Substitutions in a minibinder against a DprA winged helix domain

The starting design is a 75-residue minibinder that rests two helices against a bacterial DprA winged helix domain-containing protein. Its second helix supplies most of the contacts, and its first helix adds a few more.

Target sequence: MRLPNKVTSYSNSVIARFPDILEALTQRDMSPKELFELTTSAKKDMGDFLSALDCLFALGKIEIIEEGRVLRYVDRNSK

Starting design: SEEEQKALQRELERQFDETAKKLRAELAKGGPNRFIVHTLFFRLTVVLQNISEYAPPAAYQKRLKIHREIAPKVN

Folding the sequences together gives this model.
């Protein structure tokens, strides 16, 4: 029997943020600060928020526009 | 609180500085992996924007200069 490890717990906390981030961005484009404040209740969670954005960017689900000021949802299925 | 604000500032500065170091290291390779470059630059940009909101102007200006030096190399 293998014991759970902290990498698994970290991944769960990051993935858990995906729905709220994507829901917010599918409604409108917004700044990273605005998105953080809408989707994250504690400033200590900034690291998890940043990791979630990294994952969504790497998956091609979000992009950053306006010289870094605005995040936008990418709808790959529209074409 | 003031303590939370200072902790956030330190974390954002740490994230920027470490990300910039990794990104410069990748760019220095003979054949940089463009996916890694773009992902690191994305993180760098997001952290910079948060630094502009949560950190003192001096911390922001220092890192804005670094970001501007790196940006032309990403493409």

On the second helix, binder F42, V46 and V47 cover a largely nonpolar target surface that includes P32, L50, L53 and F57, while binder R43 and E53 form salt bridges with target D54 and K33, respectively. On the first helix, binder L8 and L12 lean on target M46. All structures and binding outcomes here are computed, not measured. Each variant makes one substitution in the current lead, the best design so far, and is compared with it.

The first variant changes L to G at position 12, removing a binder side chain that lies against target M46. This is expected to leave affinity about intact, and the starting design remains the lead. Glycine hardly reaches M46, but binder E11 now meets that residue, which may make up for the loss.

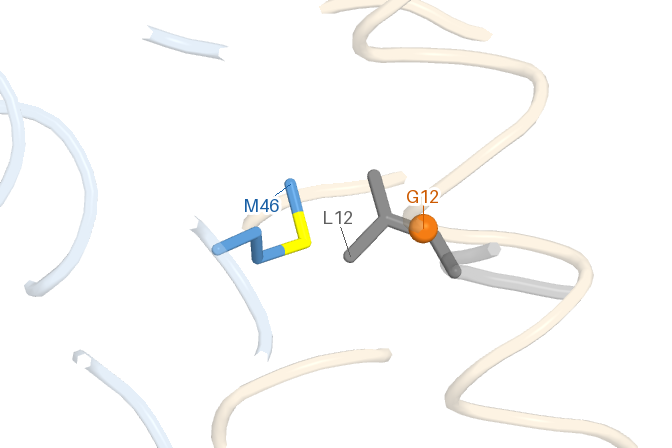
L to G at binder position 12 beside target M46, with the old side chain in gray, the new residue in orange and the target in blue. The close-ups each come from a single predicted structure, whose polar contacts are dashed; the description keeps to bonds found in a majority of the models.

Next comes Q to D at position 49, where the binder's glutamine touches target P32, G68 and R69. The variant shows better predicted binding and becomes the current lead. Aspartate keeps the P32 contact, forms a salt bridge with target K33 and hydrogen bonds to that lysine's backbone, while binder E53 gives up its own bridge to K33. A short acidic side chain that engages both charge and backbone probably makes the better partner.

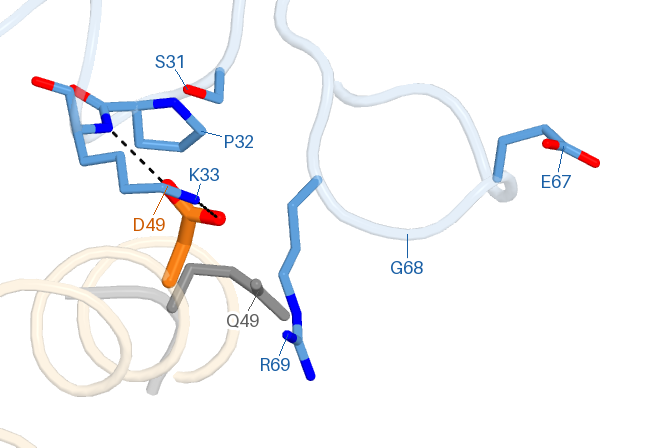
Q to D at binder position 49, with target P32, K33, G68 and R69.

Changing D to M at position 49 replaces the aspartate paired with target K33. What this does to predicted binding is weaken it greatly, and no reliable bound arrangement emerges. Methionine is longer and uncharged, and it likely fits poorly among the backbone groups and basic side chains here.

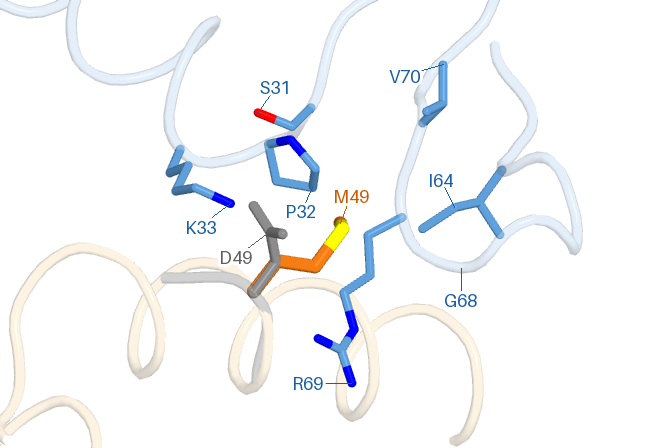
D to M at binder position 49, overlaid on the earlier design's pose near target P32, K33 and R69.

F to Y at position 42 adds a hydroxyl to a binder ring nestled among target L53, D54, F57, I64 and L71. The takeaway is that predicted binding deteriorates sharply. The binder can no longer be placed with confidence, perhaps because this mostly nonpolar pocket offers the hydroxyl too little room or no suitable hydrogen bond.

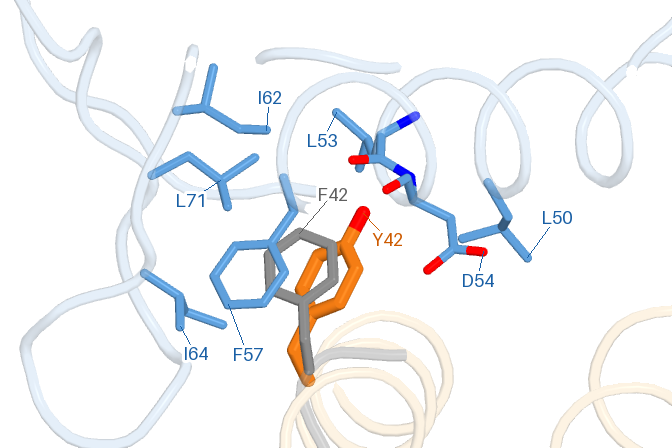
F to Y at binder position 42, among target L53, D54, F57, I64 and L71.

L to F at position 12 puts a ring where the binder's leucine meets target M46. According to the structural model, binding is essentially unaffected, so the lead keeps leucine. Phenylalanine reaches target F36 as well as M46, while binder N50 loses its M46 contact. A wider contact need not make a better design.

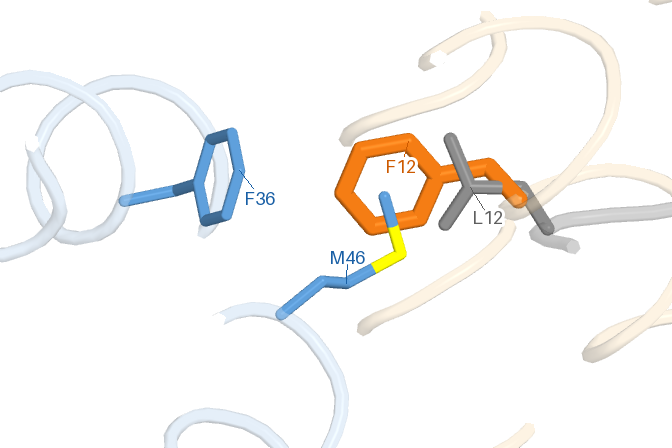
L to F at binder position 12, with target F36 and M46.

V to N at position 47 alters a binder residue that rests on target L50. The predicted verdict is strongly destabilizing for binding, with no dependable pose. Asparagine is not much larger than valine, so polarity is the likely problem: an amide buried against leucine gives up hydrogen bonds to water and gets none back.

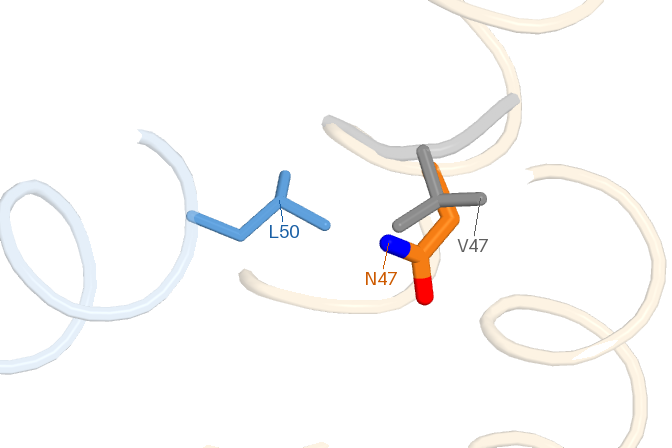
V to N at binder position 47, overlaid on the earlier design's pose beside target L50.

T to Y at position 45 enlarges a binder side chain that touches I64, on a strand of the target. This is expected to lower affinity substantially, and the complex becomes uncertain. The helix probably passes too close to the target here to accommodate an aromatic ring.

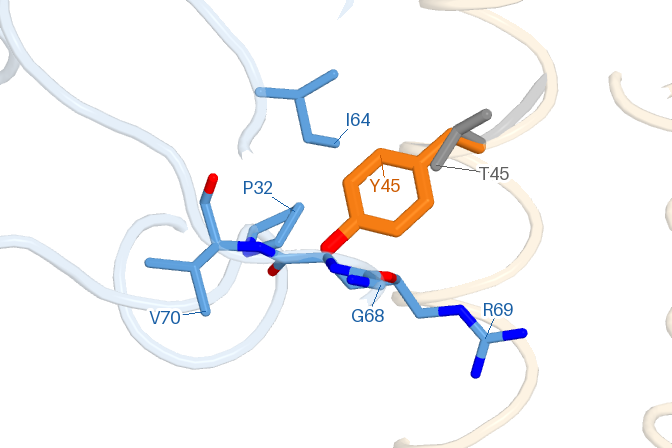
T to Y at binder position 45, overlaid on the earlier design's pose near target P32, I64 and G68.

Q to D at position 5 changes a residue on the binder's first helix that only grazes target K43. The variant shows much better predicted binding and becomes the current lead, carrying both D5 and D49. The new aspartate forms a salt bridge with K43, while binder Y54 loses touch with that lysine. Matching an available charge seems to turn a marginal position into a useful one.

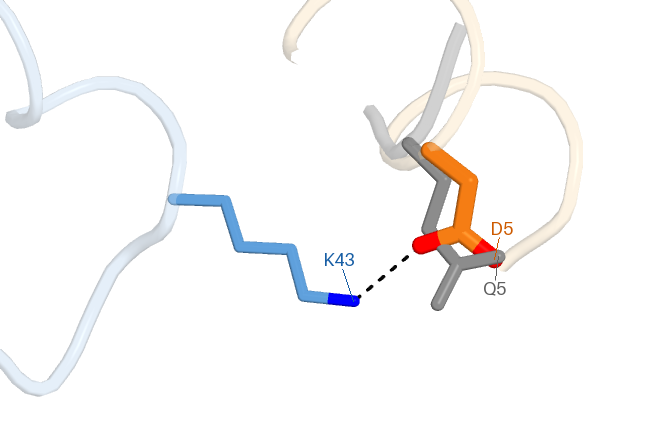
Q to D at binder position 5, with target K43.

D to Q at position 49 restores the starting residue in place of the aspartate that engages target P32 and K33. The predicted effect is to weaken binding. Glutamine returns to target P32, G68 and R69, and binder E53 recovers its salt bridge with target K33. That bridge apparently does not repay the loss of the aspartate's interactions, in agreement with the earlier comparison.

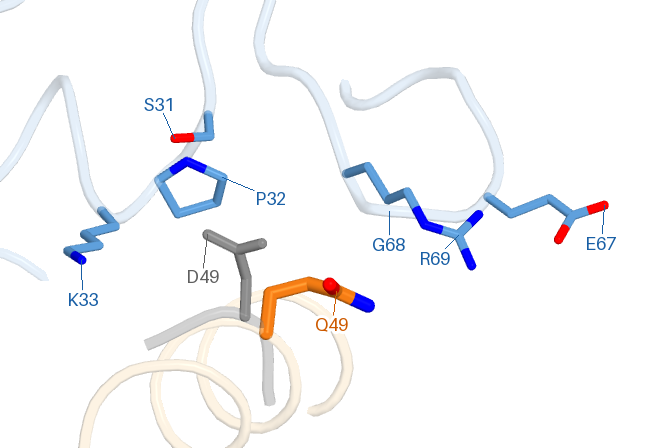
D to Q at binder position 49, with target P32, K33, G68 and R69.

R to H at position 43 replaces a binder arginine that lies along target L50 and forms a salt bridge with target D54. Here predicted binding deteriorates steeply. Histidine still touches both residues, but a hydrogen bond takes the place of the bridge, and binder Q15 leaves target L50. Histidine is mostly uncharged at neutral pH, which suggests that D54 is best met by a full positive charge.

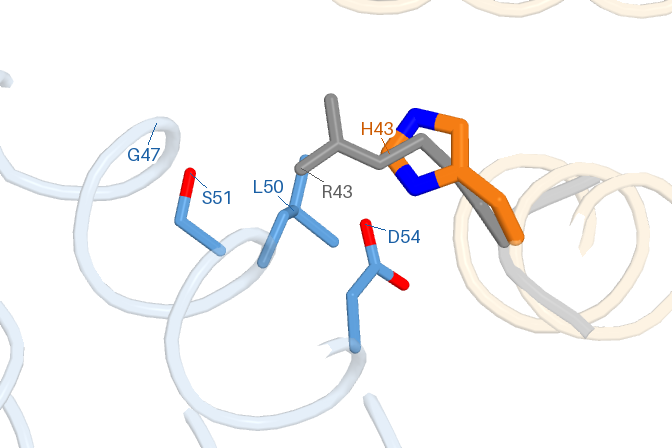
R to H at binder position 43, with target L50, S51 and D54.

D to T at position 49 puts a small, neutral, polar residue in place of the binder's partner for target K33. In the structural model, this decreases binding. Threonine touches target P32 and G68 and hydrogen bonds to the G68 backbone, while binder N50 loses its contacts with target K33 and M46. The new hydrogen bond seems a poor trade for the charge pair, and the lead keeps aspartate.

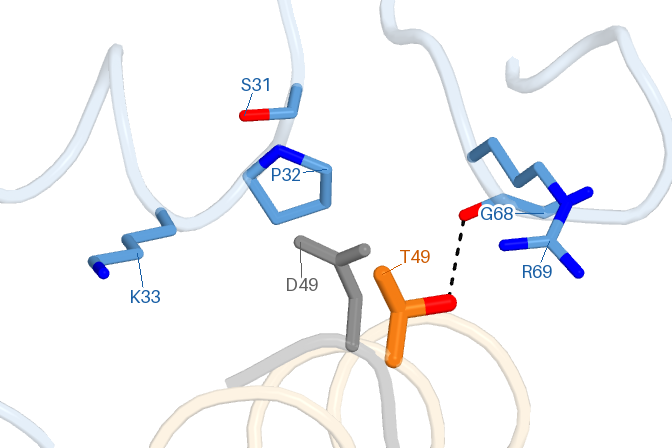
D to T at binder position 49, with target P32, K33 and G68.

F to V at position 42 shrinks the binder side chain seated among target L53, F57, I64 and L71. The change is computed to be severely destabilizing for binding, and it yields no trustworthy placement. Valine is nonpolar but presumably too short to fill the pocket.

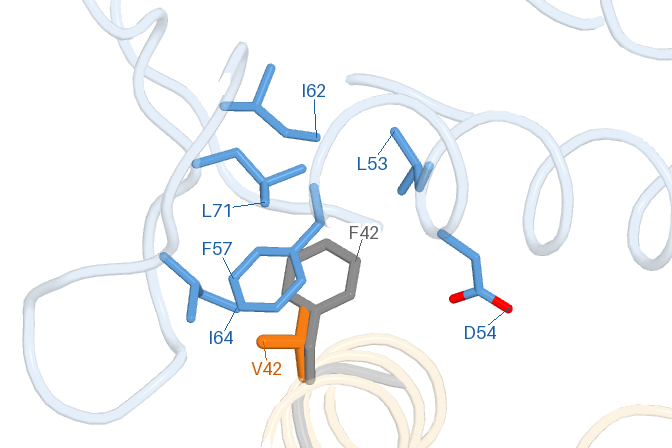
F to V at binder position 42, overlaid on the earlier design's pose among target L53, F57, I64 and L71.

V to F at position 46 brings a ring to where the binder's valine meets target P32 and L53. Affinity is expected to fall a long way, and the binder finds no convincing position. The extra bulk may hold the second helix away from the target.

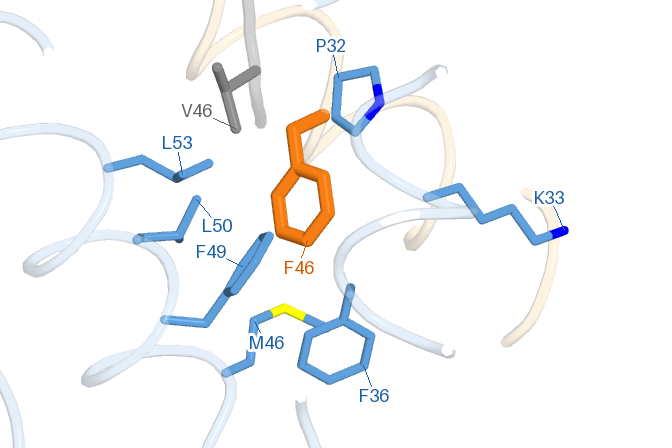
V to F at binder position 46, with target P32, F36, F49 and L53.

F to Y at position 42 comes up again, now in a lead that carries D5, with the binder's phenylalanine still in the pocket by target L53 and F57. The variant shows far poorer predicted binding, once more without a reliable pose. The added salt bridge on the first helix evidently cannot offset a hydroxyl at this site.

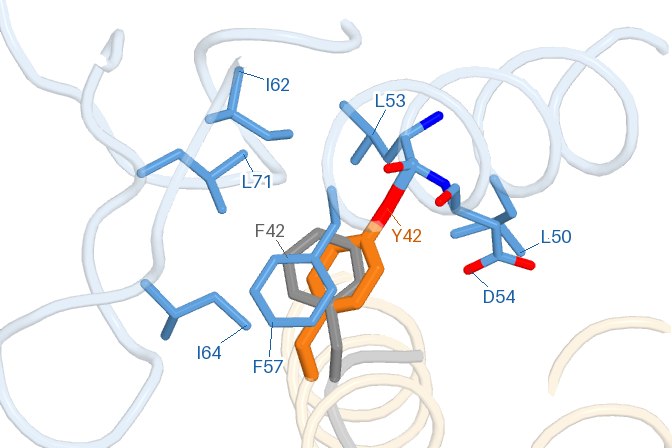
F to Y at binder position 42, with target L53, F57, I62, I64 and L71.

H to Y at position 38 changes a binder residue that just brushes target F57. What this does in the prediction is weaken binding considerably. Tyrosine does settle against F57, so the contacts do not explain the result.

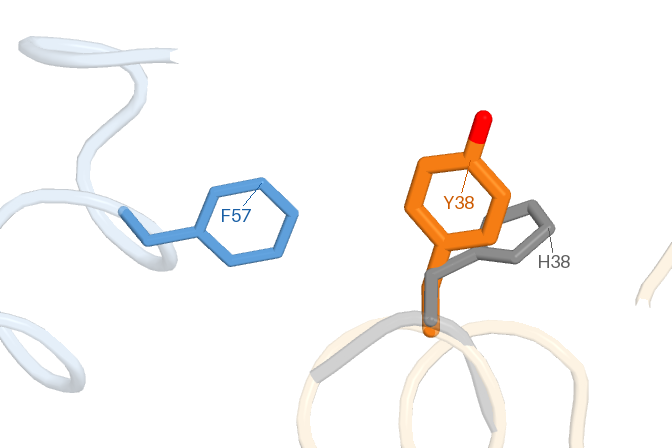
H to Y at binder position 38, with target F57.

V to L at position 46 adds one carbon to the binder side chain facing target P32 and L53. The takeaway is a large drop in predicted binding, with the bound arrangement left in doubt. Since leucine and phenylalanine both fare badly, the site probably calls for valine's compact shape as well as its nonpolar character.

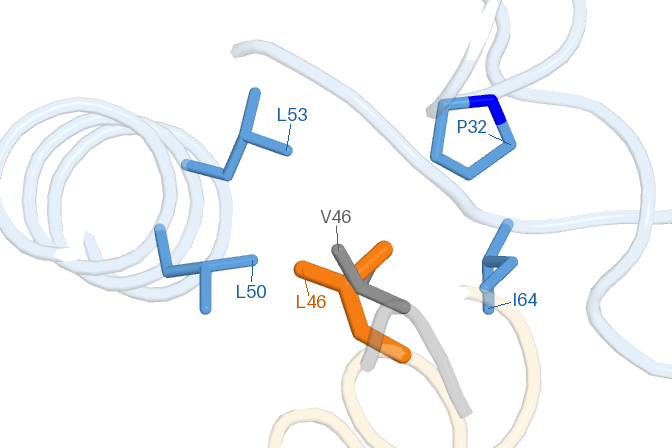
V to L at binder position 46, with target P32, L50, L53 and I64.

L to K at position 12 introduces a charge where the binder's leucine rests on target M46. According to the structural model, binding decreases drastically, and no clear pose remains. Glycine and phenylalanine are both tolerated, so size is an unlikely cause. A positive charge may be unwelcome beside the nonpolar M46, in a region that also holds target K43.

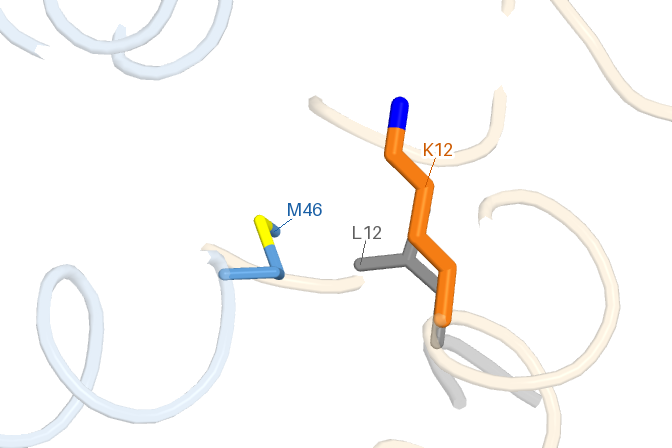
L to K at binder position 12, with target M46.

N to F at position 50 replaces a small polar binder residue that touches target K33 and M46. The predicted verdict is stabilizing for binding, and this variant becomes the current lead. The ring keeps both contacts and adds target P32, F36, F49 and L50, probably filling a nonpolar hollow that asparagine leaves open. Its neighbors adjust: binder D49 loses its hydrogen bond to the target K33 backbone and gains a salt bridge with target R69, while binder E53 pairs with K33 again. Binder Q15 and V46 lose contact with target L50 and L53, respectively.

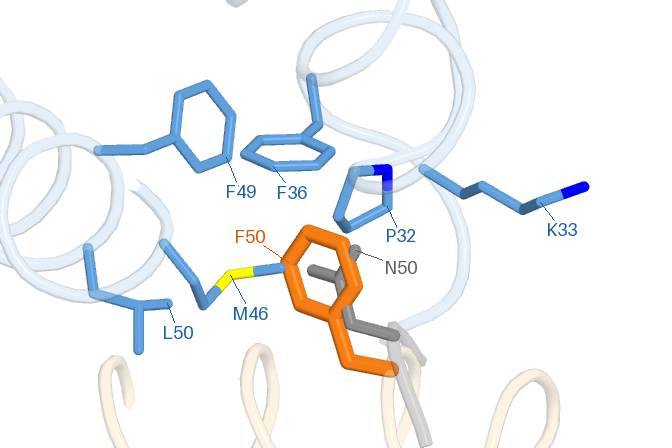
N to F at binder position 50, among target P32, K33, F36, M46, F49 and L50.

F to N at position 35 removes a binder ring that lies on target A58. This is expected to leave affinity much as it is, and the lead keeps phenylalanine. Asparagine makes no consistent contact with the target, which suggests that the A58 contact contributes little.

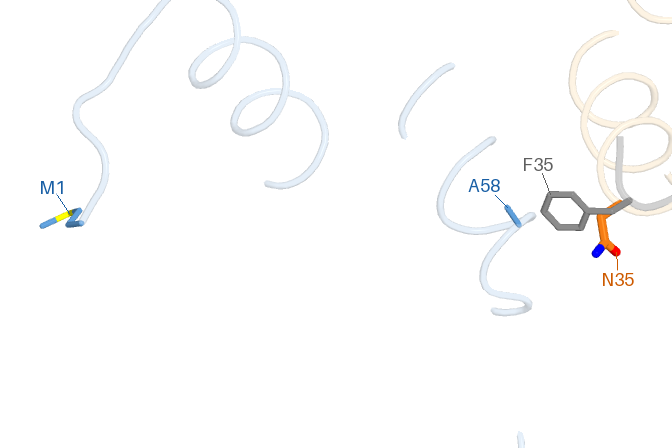
F to N at binder position 35, with target M1 and A58.

The best design overall combines Q to D at position 5, Q to D at position 49 and N to F at position 50. It is predicted to bind far better than the starting design, and its interface is modelled with confidence.

Final design: SEEEDKALQRELERQFDETAKKLRAELAKGGPNRFIVHTLFFRLTVVLDFISEYAPPAAYQKRLKIHREIAPKVN

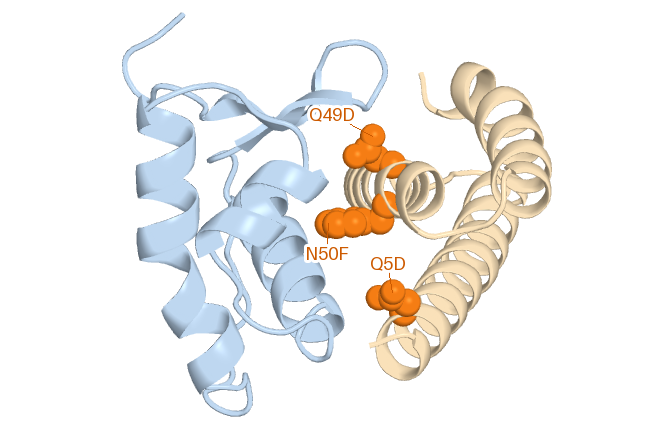
The whole final complex, with the target in pale blue, the binder in pale orange and the side chains that differ from the start as orange spheres.

For this target, the predictions favor a closely fitted nonpolar core on the binder's second helix. Phenylalanine at position 42 fills the pocket around target L53, F57, I64 and L71, and phenylalanine at position 50 covers the patch around target F36, M46 and F49. Between them, the binder does best with compact side chains: threonine at 45 and valines at 46 and 47. Around that core, the predictions favor complementary charges, with binder D5 facing target K43, binder R43 facing target D54, and binder D49 near target K33 and R69. Binder E53 also pairs with target K33, though no variant tests it directly.

The predictions argue against tyrosine or valine at binder position 42, added bulk at 45 or 46, a polar amide at 47, loss of the charge at 43 or 49, and tyrosine at 38. Binder positions 12 and 35 appear more forgiving, provided that position 12 is kept free of lysine's positive charge.